This site on a bacterial aspartate racemase posed a mixed chemical problem. Its helices and loops set nonpolar side chains, which favor burial, among amides and charged groups, which need polar partners if they lose their water. A 64-residue helical minibinder had to accommodate both.

Target sequence: MNSGEKTMIGVVGGMGPYAGLDLVQKIFDHTRAKTDQGHIPVSMISIPHSIGDRTKFLLDNSLTNPAIAIADVIHKLRGQGATVIGMPCNTAHAGPIFDEIQNRIPPDIFFVHMIQEVVRHIKNQYSSIQNVGILATTGTMKAKVYHDELIENKLNPVTISQDEQDTIVEPAIYDKGFGIKAYSNPVKLEARGKLETAVKLLFNEGAEVVILGCTEIPLALPESNYNGIPLIDSTAILARALILNSNPDLLKNN

Starting binder: GMSPEEEEEERQQLRLLLDYLQGLLERLEHMKKWAEREAESTAGIEAAIEATEAAIEAVKEMLA

This is the structural model for those sequences.
Amino acid sequence: MNSGEKTMIGVVGGMGPYAGLDLVQKIFDHTRAKTDQGHIPVSMISIPHSIGDRTKFLLDNSLTNPAIAIADVIHKLRGQGATVIGMPCNTAHAGPIFDEIQNRIPPDIFFVHMIQEVVRHIKNQYSSIQNVGILATTGTMKAKVYHDELIENKLNPVTISQDEQDTIVEPAIYDKGFGIKAYSNPVKLEARGKLETAVKLLFNEGAEVVILGCTEIPLALPESNYNGIPLIDSTAILARALILNSNPDLLKNN
Amino acid sequence: GMSPEEEEEERQQLRLLLDYLQGLLERLEHMKKWAEREAESTAGIEAAIEATEAAIEAVKEMLA
């Protein structure tokens, strides 16, 4: 047994690649460590070419399920000693993908469910709030990833119209000329501008907080608040959950 | 008595404990599902689930 007693965190990267880097950075940011040796051991595997698009699969189930490739990455992480694993991709938590991953991994792996952690965080930190905006990919929205979890926890999901999703949010993420997946470091001002517009639209529909429900969105909207509206960084919440479930004494206070 | 700041710190520690217990419950339920699939005994896992659920309820009452 390693005398250090630290549990290794595994990260399934590549969805997108910069979302994986963002999670690893946030794990370190939220770890109590004053020396290199005090940090939690982390292994990230980023093989983006091997992992099919999550939204495309959810829209066309005849495509290969990305769960197969994701589970292969998890087995490699397990082979390196990682037993608490996170996946910084909201869309991949849709039931058809997430349940298939779970069916393919052994019980000694704790595969942390980012969506459950986000909604739990909202319930615990915003107990007086009812109306929760969702800013996410079309695939995440159609699979009702946040919607179902929010309803189960007696919260009210707030969304923009389908036309607004198609013309504002989807291009901000996927447009090849300015979308966050094409330009992740740095993100383009047009993508950020569209996402700011979407936050305003959610506020106008009654949202009291907004979930950043695509792990690239925090790259474009890194602040914790936009014009008085709390922005819920799903990646930061996942990072804290990974630390808590692996090395709880090392988790920084909020 | 406790200051308002000390009370809030205690509540924050209880919320952290609650998060930890809920994660533990999720791990135990995954282990149970796997054991059922393999036709193995779940009695020990079920006992741990019941104890974890009781601890969760106790912490929730302290936060109420």

The binder's first helix ran from the target's Asn124 and Leu244, past Arg120 and Phe110, to a loop containing Ile105, Pro106 and Pro107. Each design was compared with its parent, the best design up to that point. Mutated residues are always the binder's, and their contact partners are the target's. All structures were computed, and every outcome came from evaluating a modelled interface rather than from measurement.

## Design 1: positions 20 and 27

Tyr20, which rested on Leu244, was mutated to Leu, and Arg27, which lay against Phe110, to Tyr. The pair was expected to reduce affinity. No reliable binding arrangement emerged, so the new contacts were unknown and neither mutation could be singled out. The starting binder remained the parent.

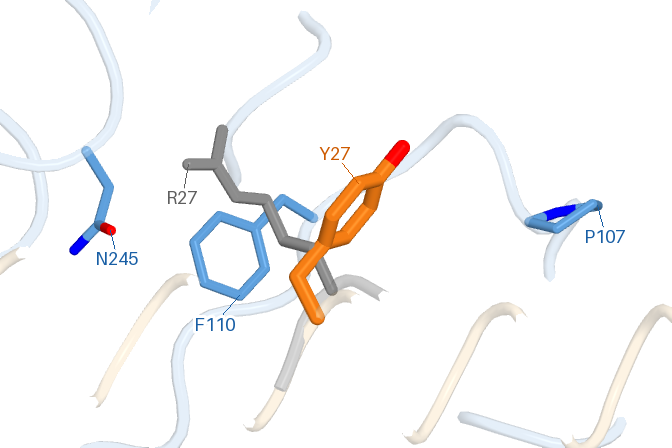
Arg27 to Tyr near Pro107, Phe110 and Asn245, with the old side chain in gray, the new one in orange and target residues in blue. Each close-up shows one of several predicted models, with close polar atoms joined by dashes; a bond that most other predictions lack is treated as absent in the text.

## Design 2: position 34

Trp34, which covered Ile105, Pro106 and Pro107, became Arg. This was predicted to diminish binding, and the model could not place the binder with confidence. A flexible, charged chain was probably a poor substitute for a broad ring on this nonpolar loop.

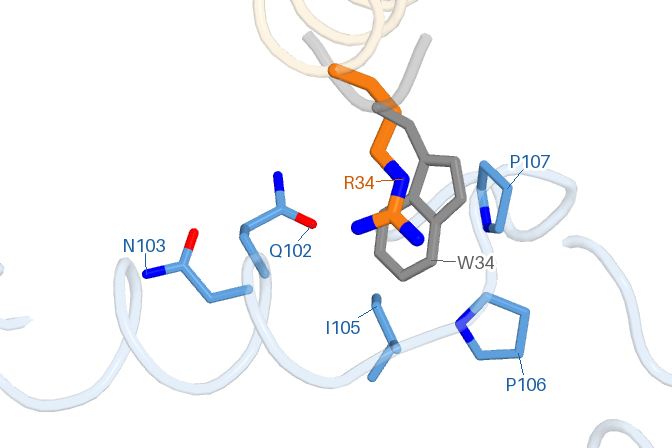
Trp34 to Arg beside Asn103, Ile105, Pro106 and Pro107.

## Design 3: positions 12 and 52

Gln12 to Glu was combined with Thr52 to Val, in the second helix. Neither original residue had a consistent target contact. The design was expected to be a stronger binder and became the parent. Glu12 only grazed Gln125 and Asn254, while Val52 still had no steady partner, leaving the gain unexplained by contacts.

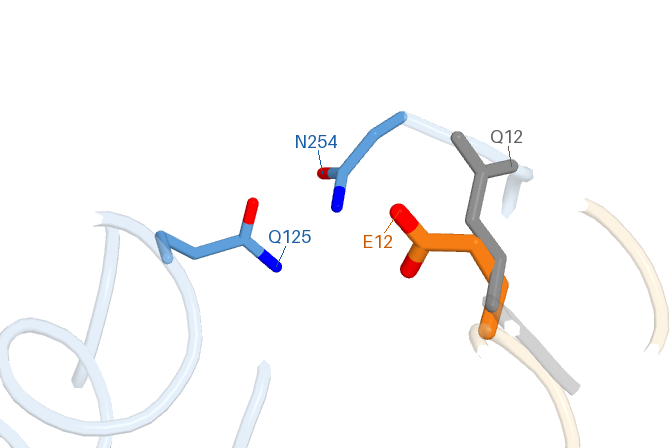
Gln12 to Glu near Gln125 and Asn254.

## Design 4: position 20

Tyr20, lying against Leu244, was mutated to Trp. The mutation was expected to enhance affinity and was carried forward. Trp20 had the same partner, but its larger ring system probably buried the leucine more fully.

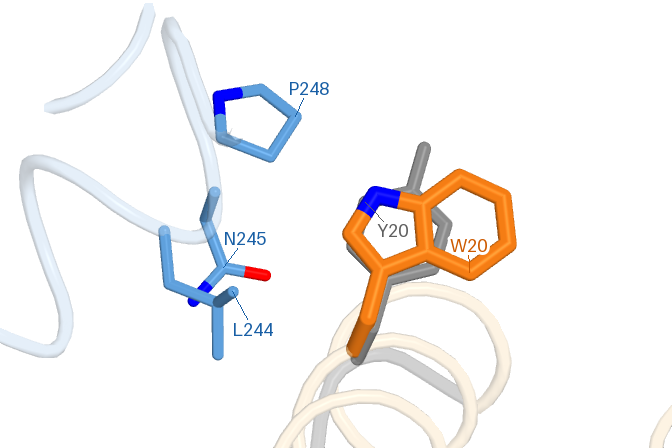
Tyr20 to Trp beside Leu244, Asn245 and Pro248.

## Design 5: position 23

Gly23, in faint contact with Phe110 and Asn245, was changed to Ser. The model predicted diminished binding, although Ser23 now pressed against Phe110. Glycine may have allowed a close approach of the helix that even a small side chain hindered.

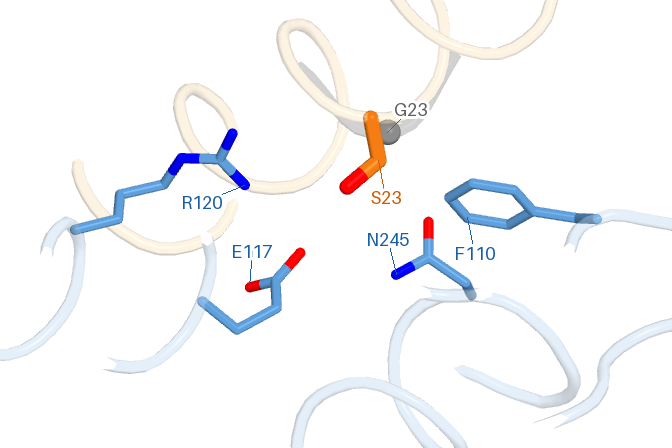
Gly23 to Ser among Phe110, Glu117, Arg120 and Asn245.

## Design 6: position 12

Glu12, which brushed Gln125 and Asn254, was returned to Gln. Affinity was expected to stay about the same, and the parent kept Glu. Gln12 retained only a light touch on Asn254. The charge apparently mattered little, suggesting that the gain in design 3 owed more to Val52, perhaps through packing within the binder.

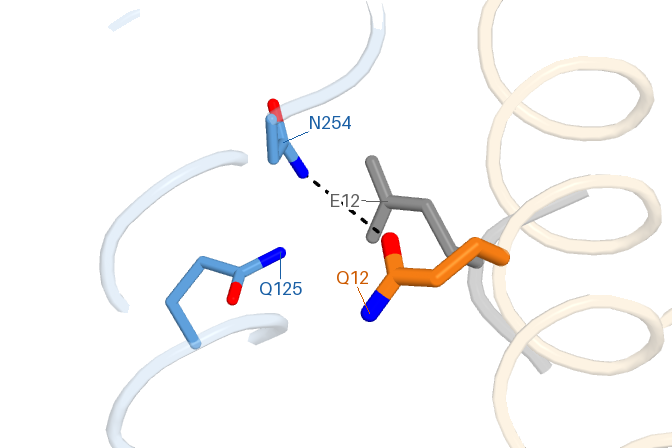
Glu12 to Gln near Gln125 and Asn254.

## Design 7: position 23

Met replaced Gly23, which only skimmed Phe110 and Asn245. The result was expected to be a much weaker binder. Met23 reached Phe110, Glu117, Ala241, Leu244 and Asn245, but the binder's Glu26 lost its packing against Phe110. The added bulk probably wedged the surfaces apart, at a cost the new contacts could not repay.

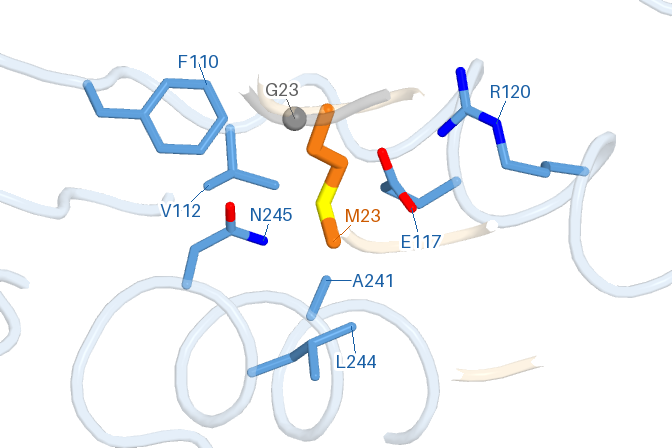
Gly23 to Met among Phe110, Glu117, Ala241, Leu244 and Asn245.

## Design 8: position 26

Glu26 was shortened to Asp. In the parent it lay against Phe110, close to the like-charged Glu117. The mutation was predicted to boost binding and was retained.

Asp26 kept both neighbors and formed a salt bridge with Arg120, an interaction Glu26 had made in the starting complex but lacked in the parent. The binder's Arg15 also regained a hydrogen bond to the Asn124 backbone. The shorter chain may have held its carboxylate more steadily against the arginine.

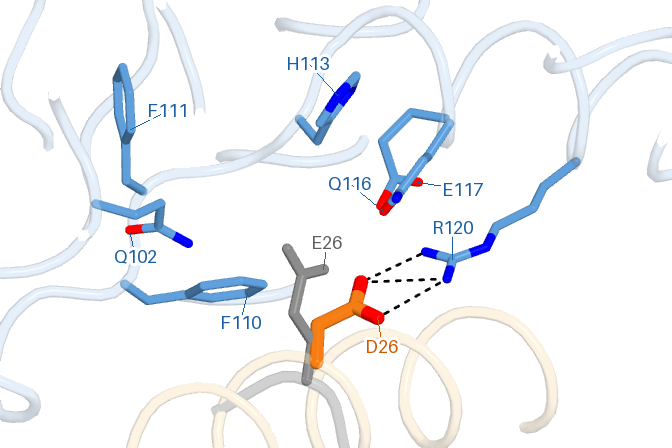
Glu26 to Asp near Phe110, Glu117 and Arg120.

## Design 9: position 34

Trp34, spread across Ile105, Pro106 and Pro107, was mutated to Phe. A reduction in affinity was expected. Phe34 engaged only Pro107, and the binder's His30 lost its packing with Ile105. An aromatic ring alone seemed insufficient, with the loop favoring the breadth of tryptophan.

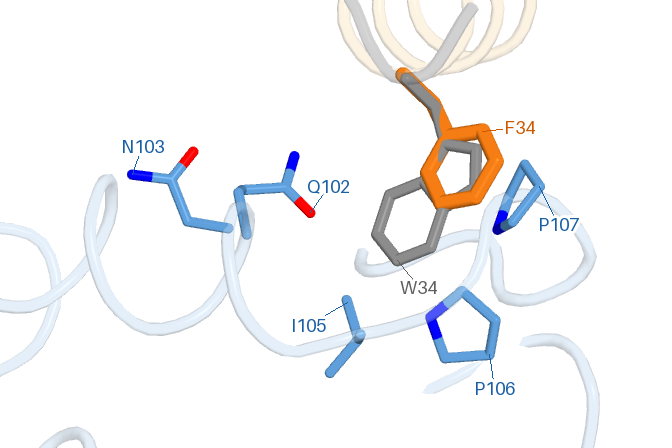
Trp34 to Phe beside Ile105, Pro106 and Pro107.

## Design 10: positions 20 and 23

Trp20 to Tyr was paired with Gly23 to Ser. The tryptophan had rested on Leu244, and the glycine had grazed Phe110 and Asn245. Together the mutations were predicted to diminish binding.

Tyr20 made only light contact with Leu244 and Asn245. Ser23 met Phe110 and hydrogen-bonded to Glu117 and Asn245, while the binder's Asp26 came away from Phe110. Both substitutions had been less favored individually, so both probably contributed despite the new hydrogen bonds.

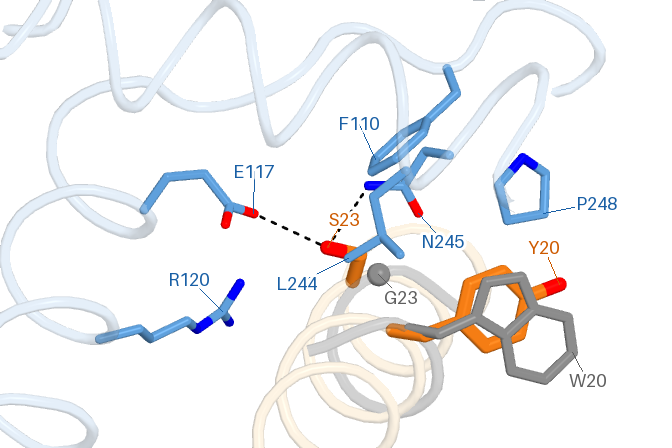
Gly23 to Ser and Trp20 to Tyr near Phe110, Glu117, Leu244 and Asn245.

## Design 11: position 16

Leu16, lightly touching Leu244 and Leu251, became Asn. This was expected to reduce affinity sharply. Asn16 brushed only Leu244, and the binder's Arg15 lost its hydrogen bond to the Asn124 backbone. Asparagine suits both helices and nonpolar neighbors poorly, so it may have unsettled this stretch more than the sparse contacts suggested.

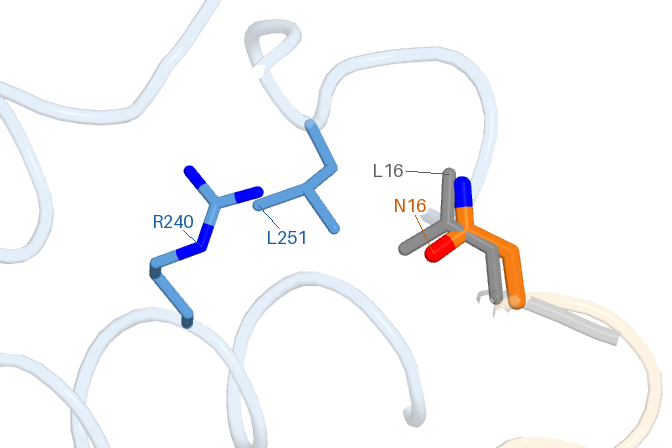
Leu16 to Asn near Arg240 and Leu251.

## Design 12: position 18

Leu18, which just reached Asn124, was enlarged to Trp. Predicted binding was essentially unchanged, and Leu stayed. Trp18 made fuller contact with Asn124, but covering a polar amide with a large ring probably offered little net benefit.

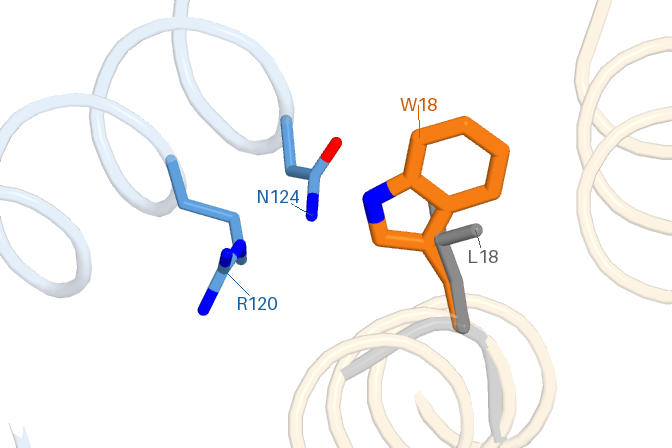
Leu18 to Trp near Arg120 and Asn124.

## Design 13: position 27

Arg27, lying against Phe110, was cut back to Ser. A far weaker binder was expected. Ser27 still contacted Phe110, so the identity of the partner did not explain the loss. Serine lacked both the long chain and the positive charge with which arginine can engage an aromatic ring.

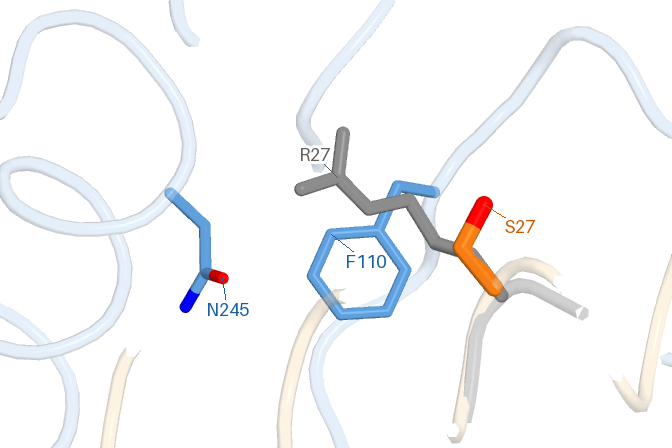
Arg27 to Ser beside Phe110 and Asn245.

## Design 14: position 30

His30 was mutated to Arg. The histidine had packed with Gln102, Ile105 and Pro107 and hydrogen-bonded to the backbone of Gln102 and Ile105. The change was predicted to diminish binding greatly.

Arg30 kept those bonds and added others to the Pro106 backbone and Gln102 side chain, but the packing disappeared. The binder's Arg15 also lost its bond to Asn124, and its Arg37 stopped packing against Asn103. The compact ring probably seated the helix in a way that extra hydrogen bonds could not replace.

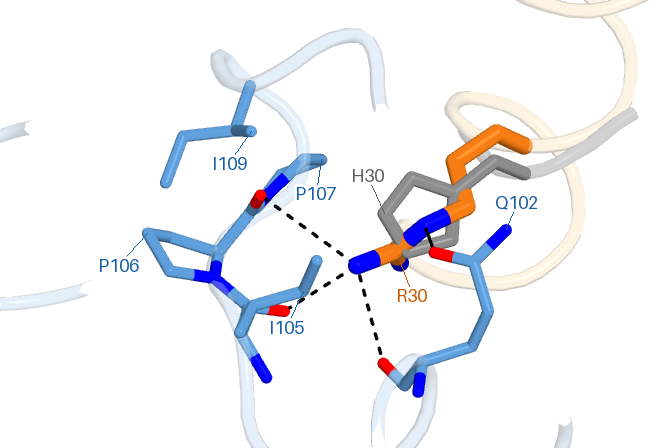
His30 to Arg among Gln102, Ile105, Pro106 and Pro107.

## Design 15: position 27

Lys was substituted for Arg27, which rested on Phe110. The design was expected to bind about as well as the parent, which kept Arg. Lys27 preserved the Phe110 contact. Set beside the serine result, this suggested that a long, positive side chain sufficed, although length and charge were not tested separately.

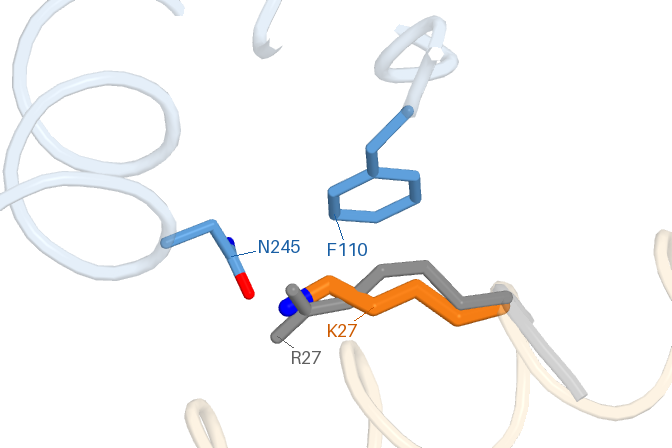
Arg27 to Lys beside Phe110 and Asn245.

## Design 16: positions 20 and 26

Trp20, resting on Leu244, became Tyr, and Asp26 became Lys. The aspartate had contacted Phe110 and paired with Arg120, close to Glu117. The combination was expected to reduce affinity substantially.

Tyr20 skimmed Leu244, Asn245 and Pro248, while Lys26 merely brushed Phe110 and Gln116. Elsewhere on the binder, Gln22 gained a hydrogen bond to Arg120 and Arg37 lost its packing with Asn103. Trading the salt bridge for a positive charge near Arg120 probably hurt, but its share could not be separated from the loss of tryptophan.

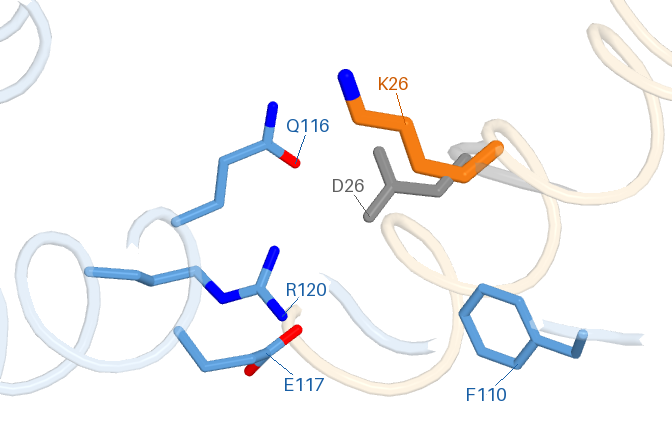
Asp26 to Lys near Phe110, Gln116, Glu117 and Arg120.

## Design 17: position 19

Asp19, which hydrogen-bonded to Asn124 and lay against Leu244, was mutated to Ser. The design was expected to be a stronger binder and became the parent. Ser19 touched both residues only lightly. Removing a carboxylate from beside a leucine may have saved more in desolvation than the hydrogen bond had provided.

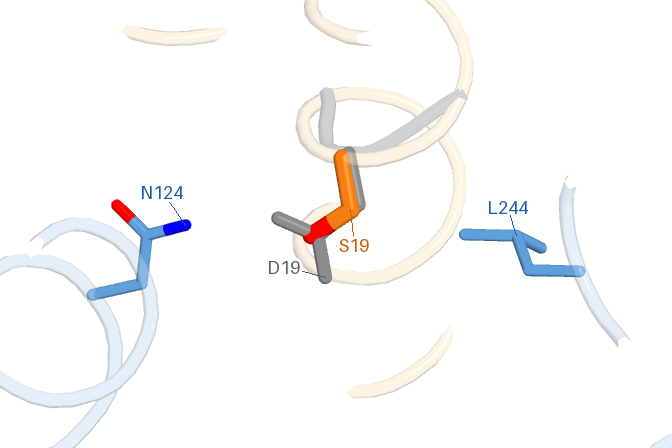
Asp19 to Ser near Asn124 and Leu244.

## Design 18: position 20

Trp20, still against Leu244, was replaced by His. This was predicted to diminish binding, and Trp was kept. His20 contacted Pro248 as well as Leu244, but its smaller, more polar ring probably buried the nonpolar surface less effectively.

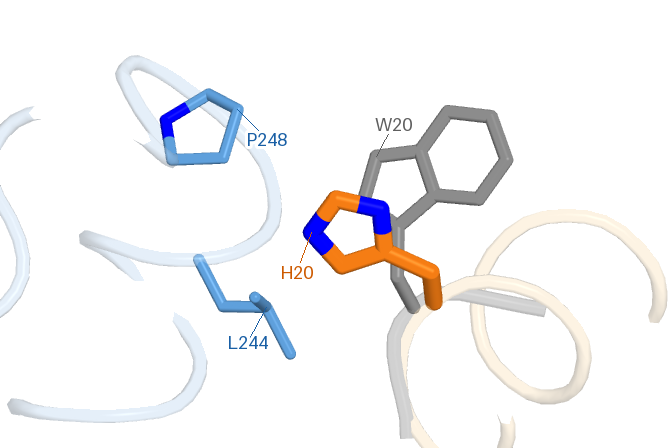
Trp20 to His beside Leu244 and Pro248.

## What the predictions favored

Design 17 was the best overall, with a confidently modelled interface and much stronger predicted binding than the start. It carried Gln12 to Glu, Asp19 to Ser, Tyr20 to Trp, Glu26 to Asp and Thr52 to Val.

Final binder: GMSPEEEEEEREQLRLLLSWLQGLLDRLEHMKKWAEREAESTAGIEAAIEAVEAAIEAVKEMLA

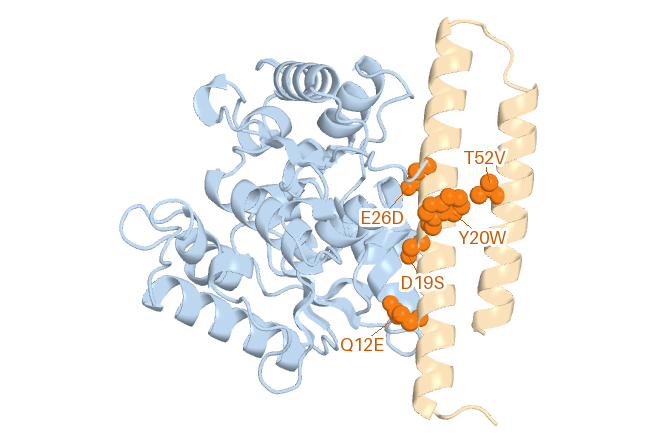
The final complex, with the target in pale blue, the binder in pale orange and side chains that differ from the start as orange spheres.

The predictions favored broad rings on the target's nonpolar patches, with the binder's Trp20 on Leu244 and Trp34 across Ile105, Pro106 and Pro107. Between them, they favored Gly23 for close approach, Asp26 to pair with Arg120, Arg or Lys at position 27 against Phe110, and His30 to combine packing with backbone hydrogen bonds. Leu suited position 16, and small, neutral Ser suited position 19.

The binder's Arg15 and Arg37 hydrogen-bonded to the backbone of Asn124 and Asn103, respectively, though neither was varied. Positions 12 and 18 tolerated the alternatives tried, even though Glu12 bonded to Asn254 in the final model.

The predictions argued against adding a side chain at position 23, shrinking either tryptophan, putting Asn at 16 or Ser at 27, and probably reversing the charge at 26. Extra contacts were not favored when they came at the expense of existing packing.